Side-chain changes in a minibinder against an anaerobic ribonucleoside-triphosphate reductase-activating protein

A site built mostly from loops asks a binder to cover exposed hydrophobic side chains while accommodating the charges and backbone polar groups between them. Here that site lies on the anaerobic ribonucleoside-triphosphate reductase-activating protein of a Clostridiaceae bacterium, and the binder is a helical, 92-residue minibinder.

Target sequence: MPSVRRWKTVSNIISHKIRVAGIVNDSITDGPGIRLTLFVQGCERNCPGCHNPSSLPLNAGKLYTAQEIMDRIKKNPMLSGVTFSGGEPMLQAEALLPLARMIKDAGLDLAIYTGFTFEELLKQGDPSVMELLSNASTLIDGPFILAQRSLNLSFRGSSNQRILNLKESLAQGKSVEESNPAWIGTSVVDAQYNK

Starting binder: GKEEELRRRRKEFLERLKEFKELWLKLHGMTPREFKALAFSKGYEPDFFTLLKLSSIMEPKASESEREKLERLREETVEAYRKFEEAERRAR

Predicted starting complex, target first:
Amino acid sequence: MPSVRRWKTVSNIISHKIRVAGIVNDSITDGPGIRLTLFVQGCERNCPGCHNPSSLPLNAGKLYTAQEIMDRIKKNPMLSGVTFSGGEPMLQAEALLPLARMIKDAGLDLAIYTGFTFEELLKQGDPSVMELLSNASTLIDGPFILAQRSLNLSFRGSSNQRILNLKESLAQGKSVEESNPAWIGTSVVDAQYNK
Amino acid sequence: GKEEELRRRRKEFLERLKEFKELWLKLHGMTPREFKALAFSKGYEPDFFTLLKLSSIMEPKASESEREKLERLREETVEAYRKFEEAERRAR
């Protein structure tokens, strides 16, 4: 008889279909360079002014395997990296894991947008979420707050959101701001207004 | 070699694109996420070609010197893209 542990492993591989609201193959707005942005489907937040309202319903979107998405990534030699966004990626952390591992193994940068804060994710301690974070380099955390909207934010919508270095944040067990100029900007605009 | 040239041209294009995009967004009073929303509202994707298309039809609120800088960046970015495309074709 196969063990329950062995069956669970096979079932997870087969069940890792990702519910997707959309794919933008050559985004210039979801991180440095040109990125494939995966907009996942489903979010339980009702952030006023949400930029992706069509991605909120949990039952919408289309199902993709990790391999189908990875095949799209491989066809585009211009990509600087991949960004997970959309609704709430953390709701599908287990389904995203095989894809995140493939992206890392291919040497591509992975960034993740989430409405949770890093501290909330650590406190929850979900194993799939923690492993997903360990396969990414950058986390853009926090809900969009319309009253804190700012034109001086390169890849954030509101000033409460942070751009975090995931390797250092996980190693230290606390949020560590990203220092990479590609993410935080060294442009006159960013430097002038961030001080 | 051809592979090194391809990497160099890709890097040059991405650097010009970053500068052009950032200035364009600043002069139009727009965040990257708002640009994305605008692109989607017009049936476009938030990519380099949409940035070029909107640049041809939208007037920035900018000084003459800022407009000149923006146009120079746009031209440099388009040229860097053309050089990248040519390097990619030669590497095939």
């Amino acid at each position: 008889m196969p063990s329950v542990r062995r069956w669970k492993t096979v079932s997870n591989i087969i069940s890792h279909k990702i519910r997707v609201a959309g794919i933008v193959n050559d985004s210039i707005t979801d991180g440095p360079g040109i990125r494939l942005t995966l907009f996942v489907q489903g979010c339980e937040r009702n952030c006023p002014g949400c930029h992706n309202p069509s991605s909120l319903p949990l039952n919408a979107g289309k199902l993709y395997t990790a391999q189908e998405i990875m095949d799209r990534i491989k066809k585009n030699p211009m990509l600087s990296g991949v960004t997970f966004s959309g609704g709430e990626p953390m709701l599908q952390a287990e389904a995203l894991l095989p894809l995140a591992r493939m992206i890392k193994d291919a040497g591509l940068d992975l960034a993740i947008y989430t409405g949770f804060t890093f501290e909330e994710l650590l406190k929850q301690g979900d194993p799939s979420v923690m492993e997903l974070l360990s396969n990414a380099s950058t986390l853009i955390d926090g809900p969009f707050i319309l009253a804190q909207r700012s034109l001086n934010l390169s890849f954030r919508g509101s000033s409460n959101q942070r751009i975090l270095n995931l390797k250092e944040s996980l190693a230290q067990g606390k949020s560590v701001e990203e220092s990479n100029p590609a993410w935080i900007g060294t442009s006159v605009v960013d430097a002038q207004y961030n001080k | 070699g051809k592979e090194e040239e391809l990497r160099r041209r890709r890097k040059e294009f991405l650097e010009r694109l970053k500068e052009f995009k950032e200035l364009w967004l600043k002069l139009h009073g727009m965040t990257p996420r708002e640009f994305k929303a605008l692109a989607f509202s017009k049936g476009y994707e938030p990519d380099f070609f949409t940035l070029l298309k909107l640049s041809s039809i939208m007037e920035p609120k900018a000084s003459e010197s800022e407009r000149e800088k923006l146009e120079r960046l746009r031209e440099e970015t388009v040229e860097a893209y053309r050089k990248f495309e040519e390097a990619e074709r030669r590497a095939r």

All structures and outcomes here are computed predictions, not measurements. Each design is made from, and compared with, the best so far, called the reference. Mutations are always in the binder and carry forward only when a design becomes the reference.

1. The R33H and E88Y mutations seem to help predicted binding, and this design becomes the reference. His33 gives up arginine's hydrogen bond to target His51 but still lies against that ring and reaches target Tyr113. In helix 4, Tyr88 rests on target Pro77, which glutamate only grazed. Either mutation could account for the gain.

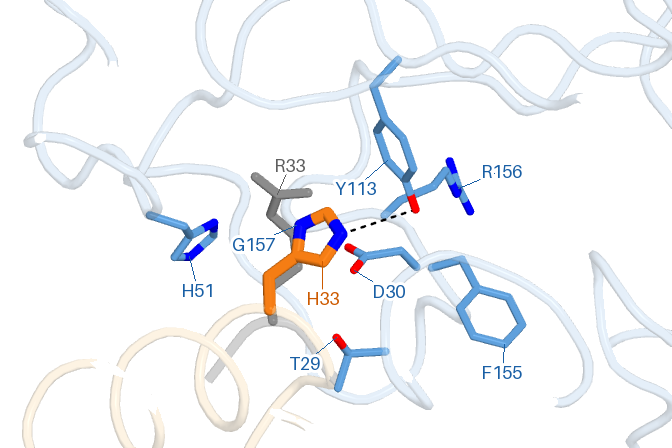
R33H near target His51, Tyr113 and Arg156, with the old side chain gray, the new one orange and target residues blue. Dashes in these pictures mark polar contacts in a single prediction; the description keeps to bonds found in a majority of the models.

2. With E45W in place, the binder is predicted to bind far worse. Both side chains at this loop position contact target Val24, so the indole finds no new partner, while binder His33 loses target Tyr113. The bulk may suit the loop poorly, but the contacts do not explain so large a loss.

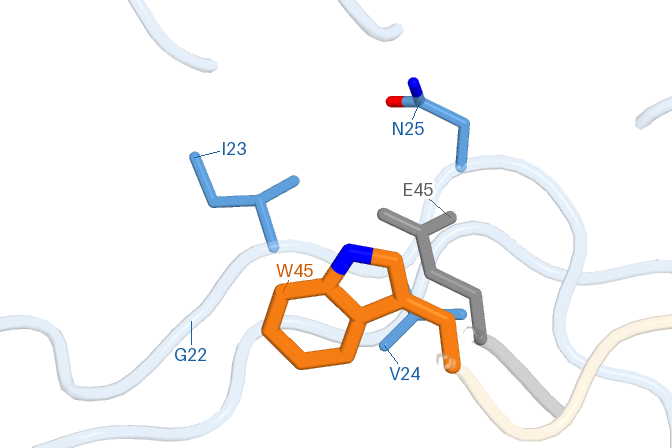
E45W beside target Ile23, Val24 and Asn25.

3. When P32Y, F40L and P46I are made together, modelled binding drops sharply. Tyr32 and Ile46 extend their contacts, but Leu40 in helix 2 loses phenylalanine's hold on target Val24 and Phe39. Binder helix 1 also loses contacts with target Ile34. The missing ring or the removal of rigid prolines could be responsible.

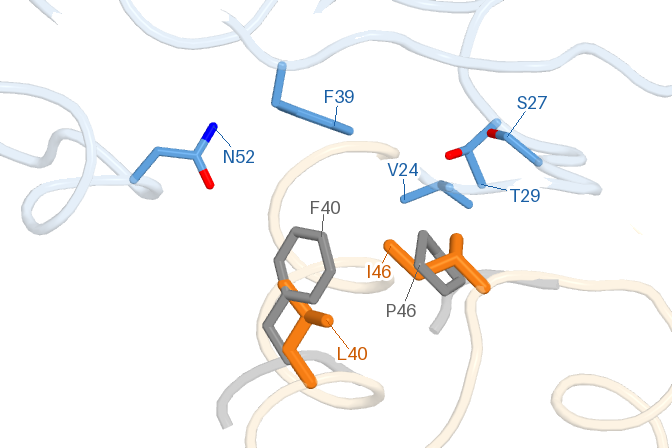
P46I and F40L with target Val24, Thr29 and Phe39.

4. Predicted affinity for the F13I, F40A variant falls steeply. In helix 1, Ile13 only brushes target Ile34 and Met78, which phenylalanine covered, and Ala40 no longer reaches target Val24 or Phe39. Both mutations remove hydrophobic contact, and their costs cannot be separated.

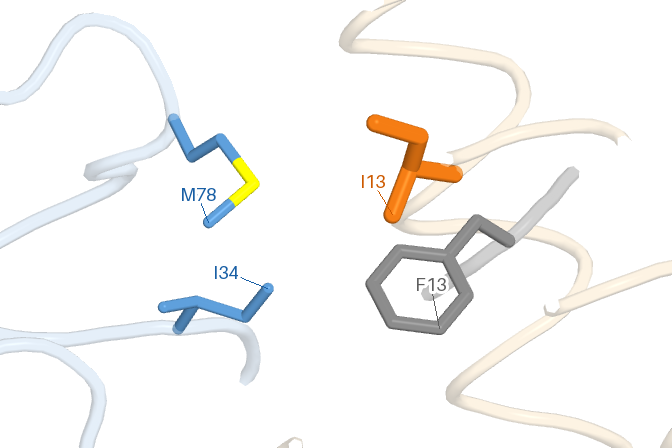
F13I beside target Ile34 and Met78.

5. The G29R and E34D mutations seem to do little to predicted binding. Loop residue Arg29 gains a backbone hydrogen bond with target Arg149 and closer contact with Leu151, without evident net benefit. Asp34, though shorter than glutamate, keeps the salt bridge to target Arg149.

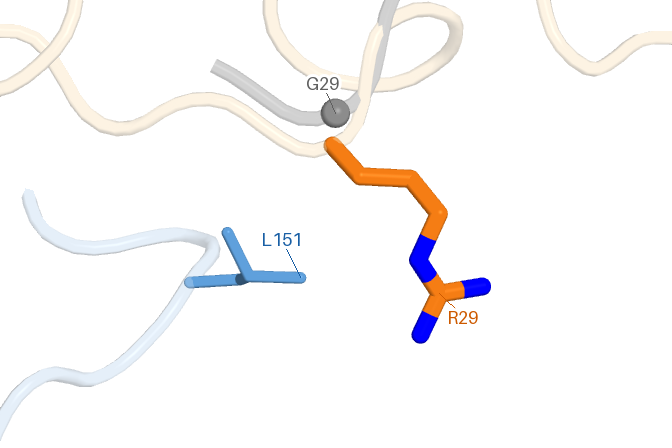
G29R next to target Leu151.

6. With E34Y in place, the binder is expected to bind about as well as the reference. Tyr34 in helix 2 forfeits the salt bridge to target Arg149 and makes no lasting contact. That charge pair therefore appears dispensable, perhaps because water competes for it.

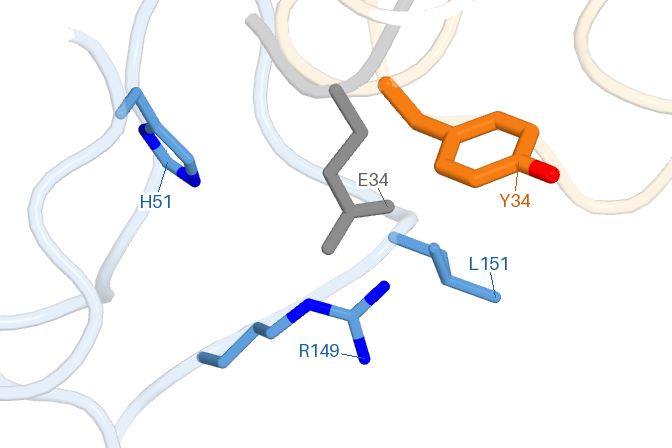
E34Y with target His51, Arg149 and Leu151.

7. If T31I, P46I and Y88M are introduced, computed binding goes down. The binder shifts, and Ile31 trades target Leu151 for His51, Phe144, Arg149 and Gly157, while Met88 moves from target Pro77 to Met78. Ile46 lacks proline's main-chain hydrogen bond with target Ile28, and helix 1 loses contacts with target Ile34. These losses may outweigh the new contacts.

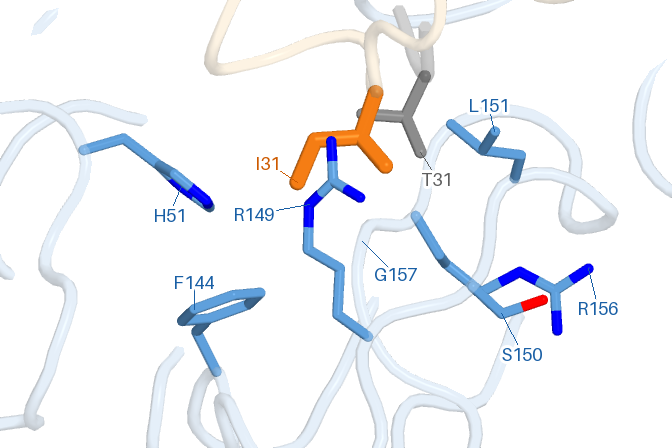
T31I among target His51, Phe144, Arg149, Leu151 and Gly157.

8. Predicted affinity for the R10K variant goes up, making it the reference. Arginine in helix 1 hydrogen-bonds to the backbone of target Pro77, Met78 and Leu79. Lysine keeps the bonds to Pro77 and Leu79 and lies against Met78. Its compact ammonium group and flexible hydrocarbon chain plausibly fit this loop's carbonyls and methionine better.

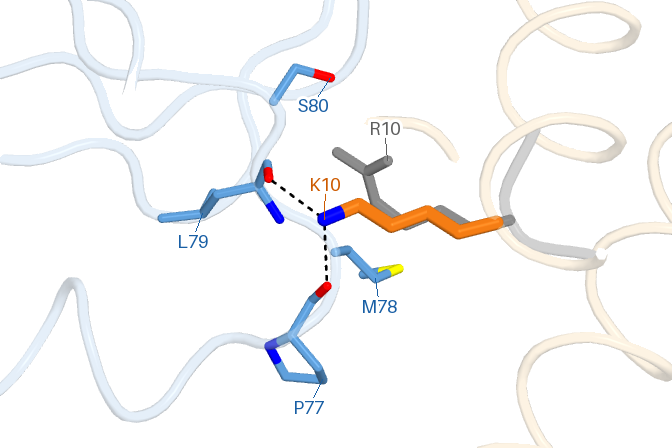
R10K beside target Pro77, Met78 and Leu79.

9. The L23Y, K36F and F40I mutations seem to hurt predicted binding severely. The binder cannot be placed reliably, so its new contacts are unknown. In the reference, Leu23 makes no stable target contact, Lys36 pairs with target Asp30, and Phe40 covers target Val24. The helix 2 mutations at positions 36 and 40 are thus the likelier causes.

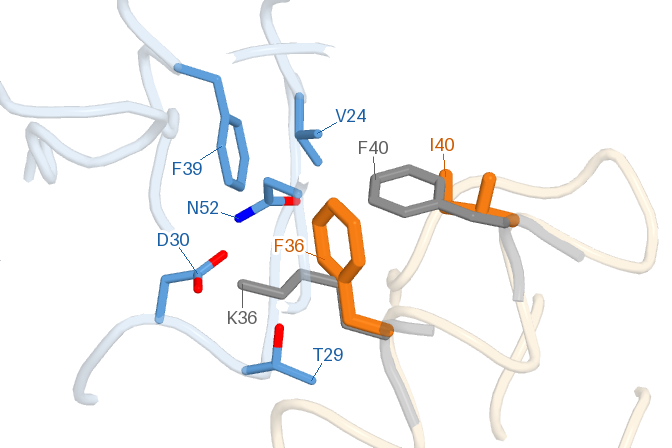
K36F and F40I with target Val24, Asp30 and Phe39.

10. With K10R, E66G and Y88L in place, modelled binding is about the same. Arg10 lacks lysine's hydrogen bond to target Pro77, while Leu88 retains contact with that proline. Gly66 skims the target's C-terminal tail, where other binder residues gain contacts. These gains may offset the return to arginine.

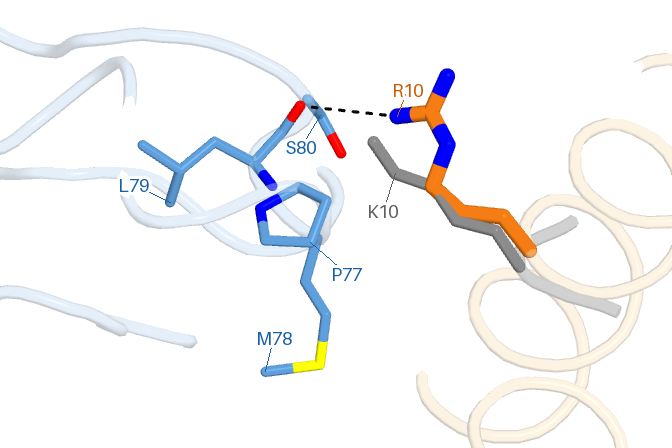
K10R beside target Pro77, Met78 and Leu79.

11. When L17W and D47W are combined, predicted binding falls far below the reference. No dependable arrangement of the complex emerges. In the reference, Leu17 sits against target Ile34 and Asp47 against target Asp26, and tryptophan may be too large for either place.

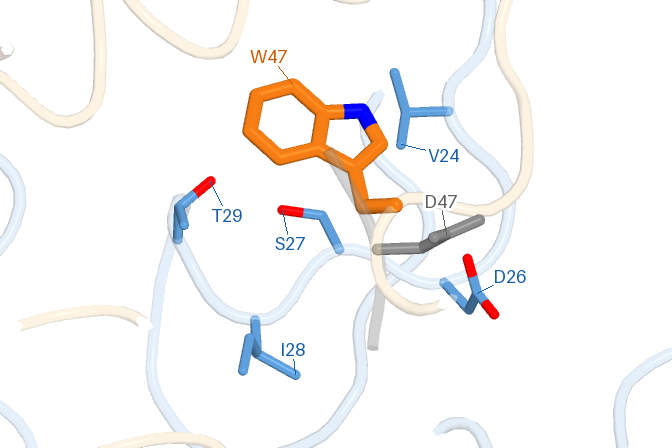
D47W near target Asp26, Ser27 and Ile28.

12. Predicted affinity for the G29R, F35A, K69E variant goes down. Position 29 remains marginal to the interface, and position 69 remains without stable contact. Ala35 in helix 2 loses phenylalanine's contacts with target Ile28 and Thr29, the likeliest cause, although it is not tested alone.

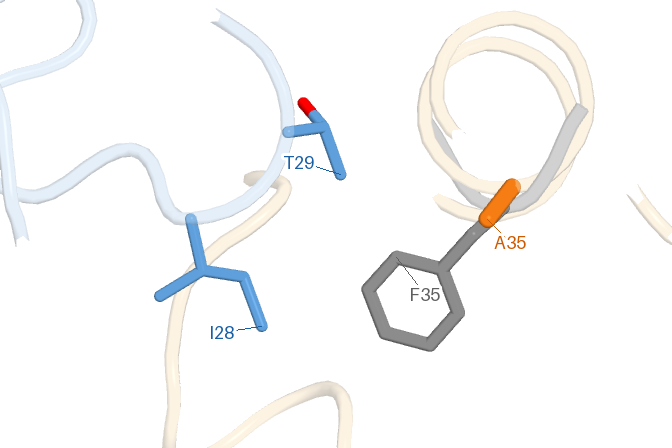
F35A beside target Ile28 and Thr29.

13. The D47F mutation seems to hurt predicted binding greatly. Phe47 stays against target Asp26 and also reaches Ile34 and Met78, but binder Tyr81 and Phe84 lose target Met78 and Pro77, respectively. The ring in this loop may compete with helix 4 for that hydrophobic patch.

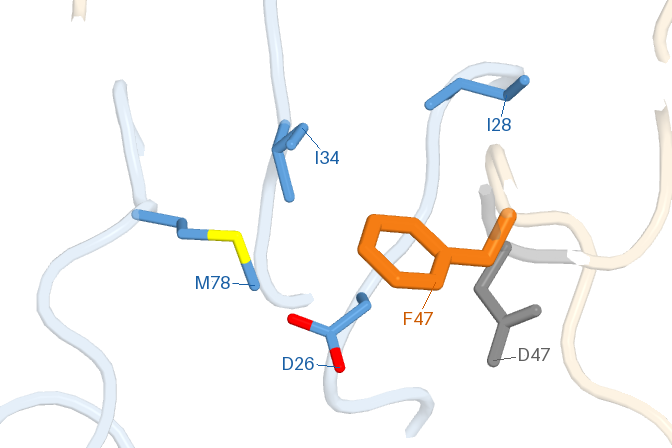
D47F among target Asp26, Ile28, Ile34 and Met78.

14. With P32E, E34D and F35L in place, the binder is predicted to bind better and becomes the reference. Glu32 keeps proline's contacts with target Thr29 and Phe155, loses Ser154, and adds a hydrogen bond to the Phe155 backbone. Asp34 still pairs with target Arg149, and Leu35 still covers target Ile28 and Thr29. The added bond is a plausible source of the gain, but no design isolates it.

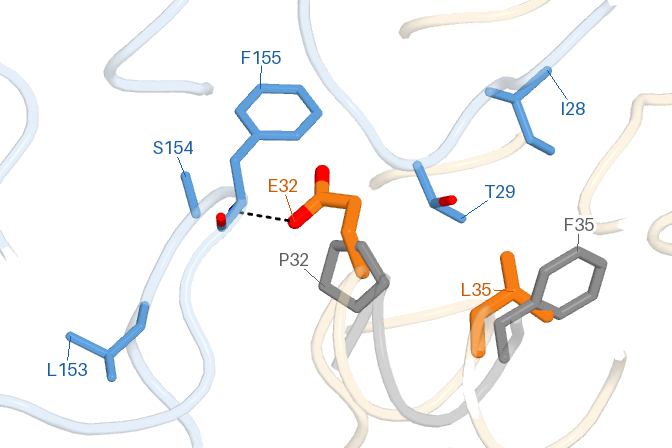
P32E and F35L with target Ile28, Thr29, Ser154 and Phe155.

15. If K21S and L51I are made, computed binding drops steeply. Ile51 in helix 3 preserves leucine's contact with target Ile28. Ser21 in helix 1 scarcely reaches that residue, whereas lysine lies along it and hydrogen-bonds to its backbone. The shorter reach probably matters, though the branching of Ile51 may contribute.

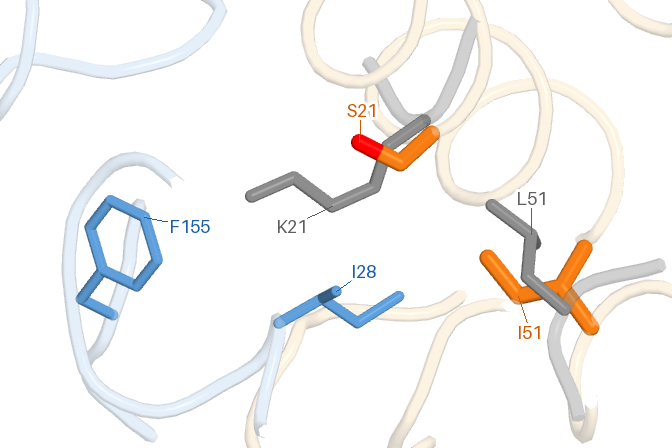
K21S and L51I near target Ile28 and Phe155.

Design 14 is the best overall, carrying R10K, P32E, R33H, E34D, F35L and E88Y. It is predicted to bind far better than the starting binder, with a confidently modelled interface.

Final binder: GKEEELRRRKKEFLERLKEFKELWLKLHGMTEHDLKALAFSKGYEPDFFTLLKLSSIMEPKASESEREKLERLREETVEAYRKFEEAYRRAR

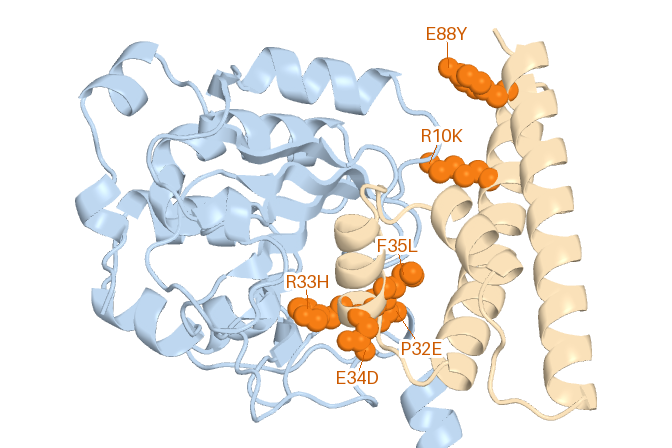
The final complex, with the target pale blue, the binder pale orange and side chains that differ from the start as orange spheres.

The predictions favor polar binder side chains that reach the target's loop backbone: Lys10 at Pro77 and Leu79 and, less certainly, Lys21 at Ile28 and Glu32 at Phe155. They also favor hydrophobic cover, with binder Phe13 and Leu17 on target Ile34, leucine or phenylalanine at 35 on target Ile28, and Phe40 on target Val24. Binder His33, Lys36 and Tyr88 meet target His51, Asp30 and Pro77, respectively. Apart from Lys10, these preferences rest on combined mutations.

Binder position 34 tolerates losing its charge. The predictions disfavor large aromatic residues at loop positions 45 and 47, even when they add contacts, and combinations that shorten the side chains at 13, 21, 35 or 40 until they lose their hold on the target.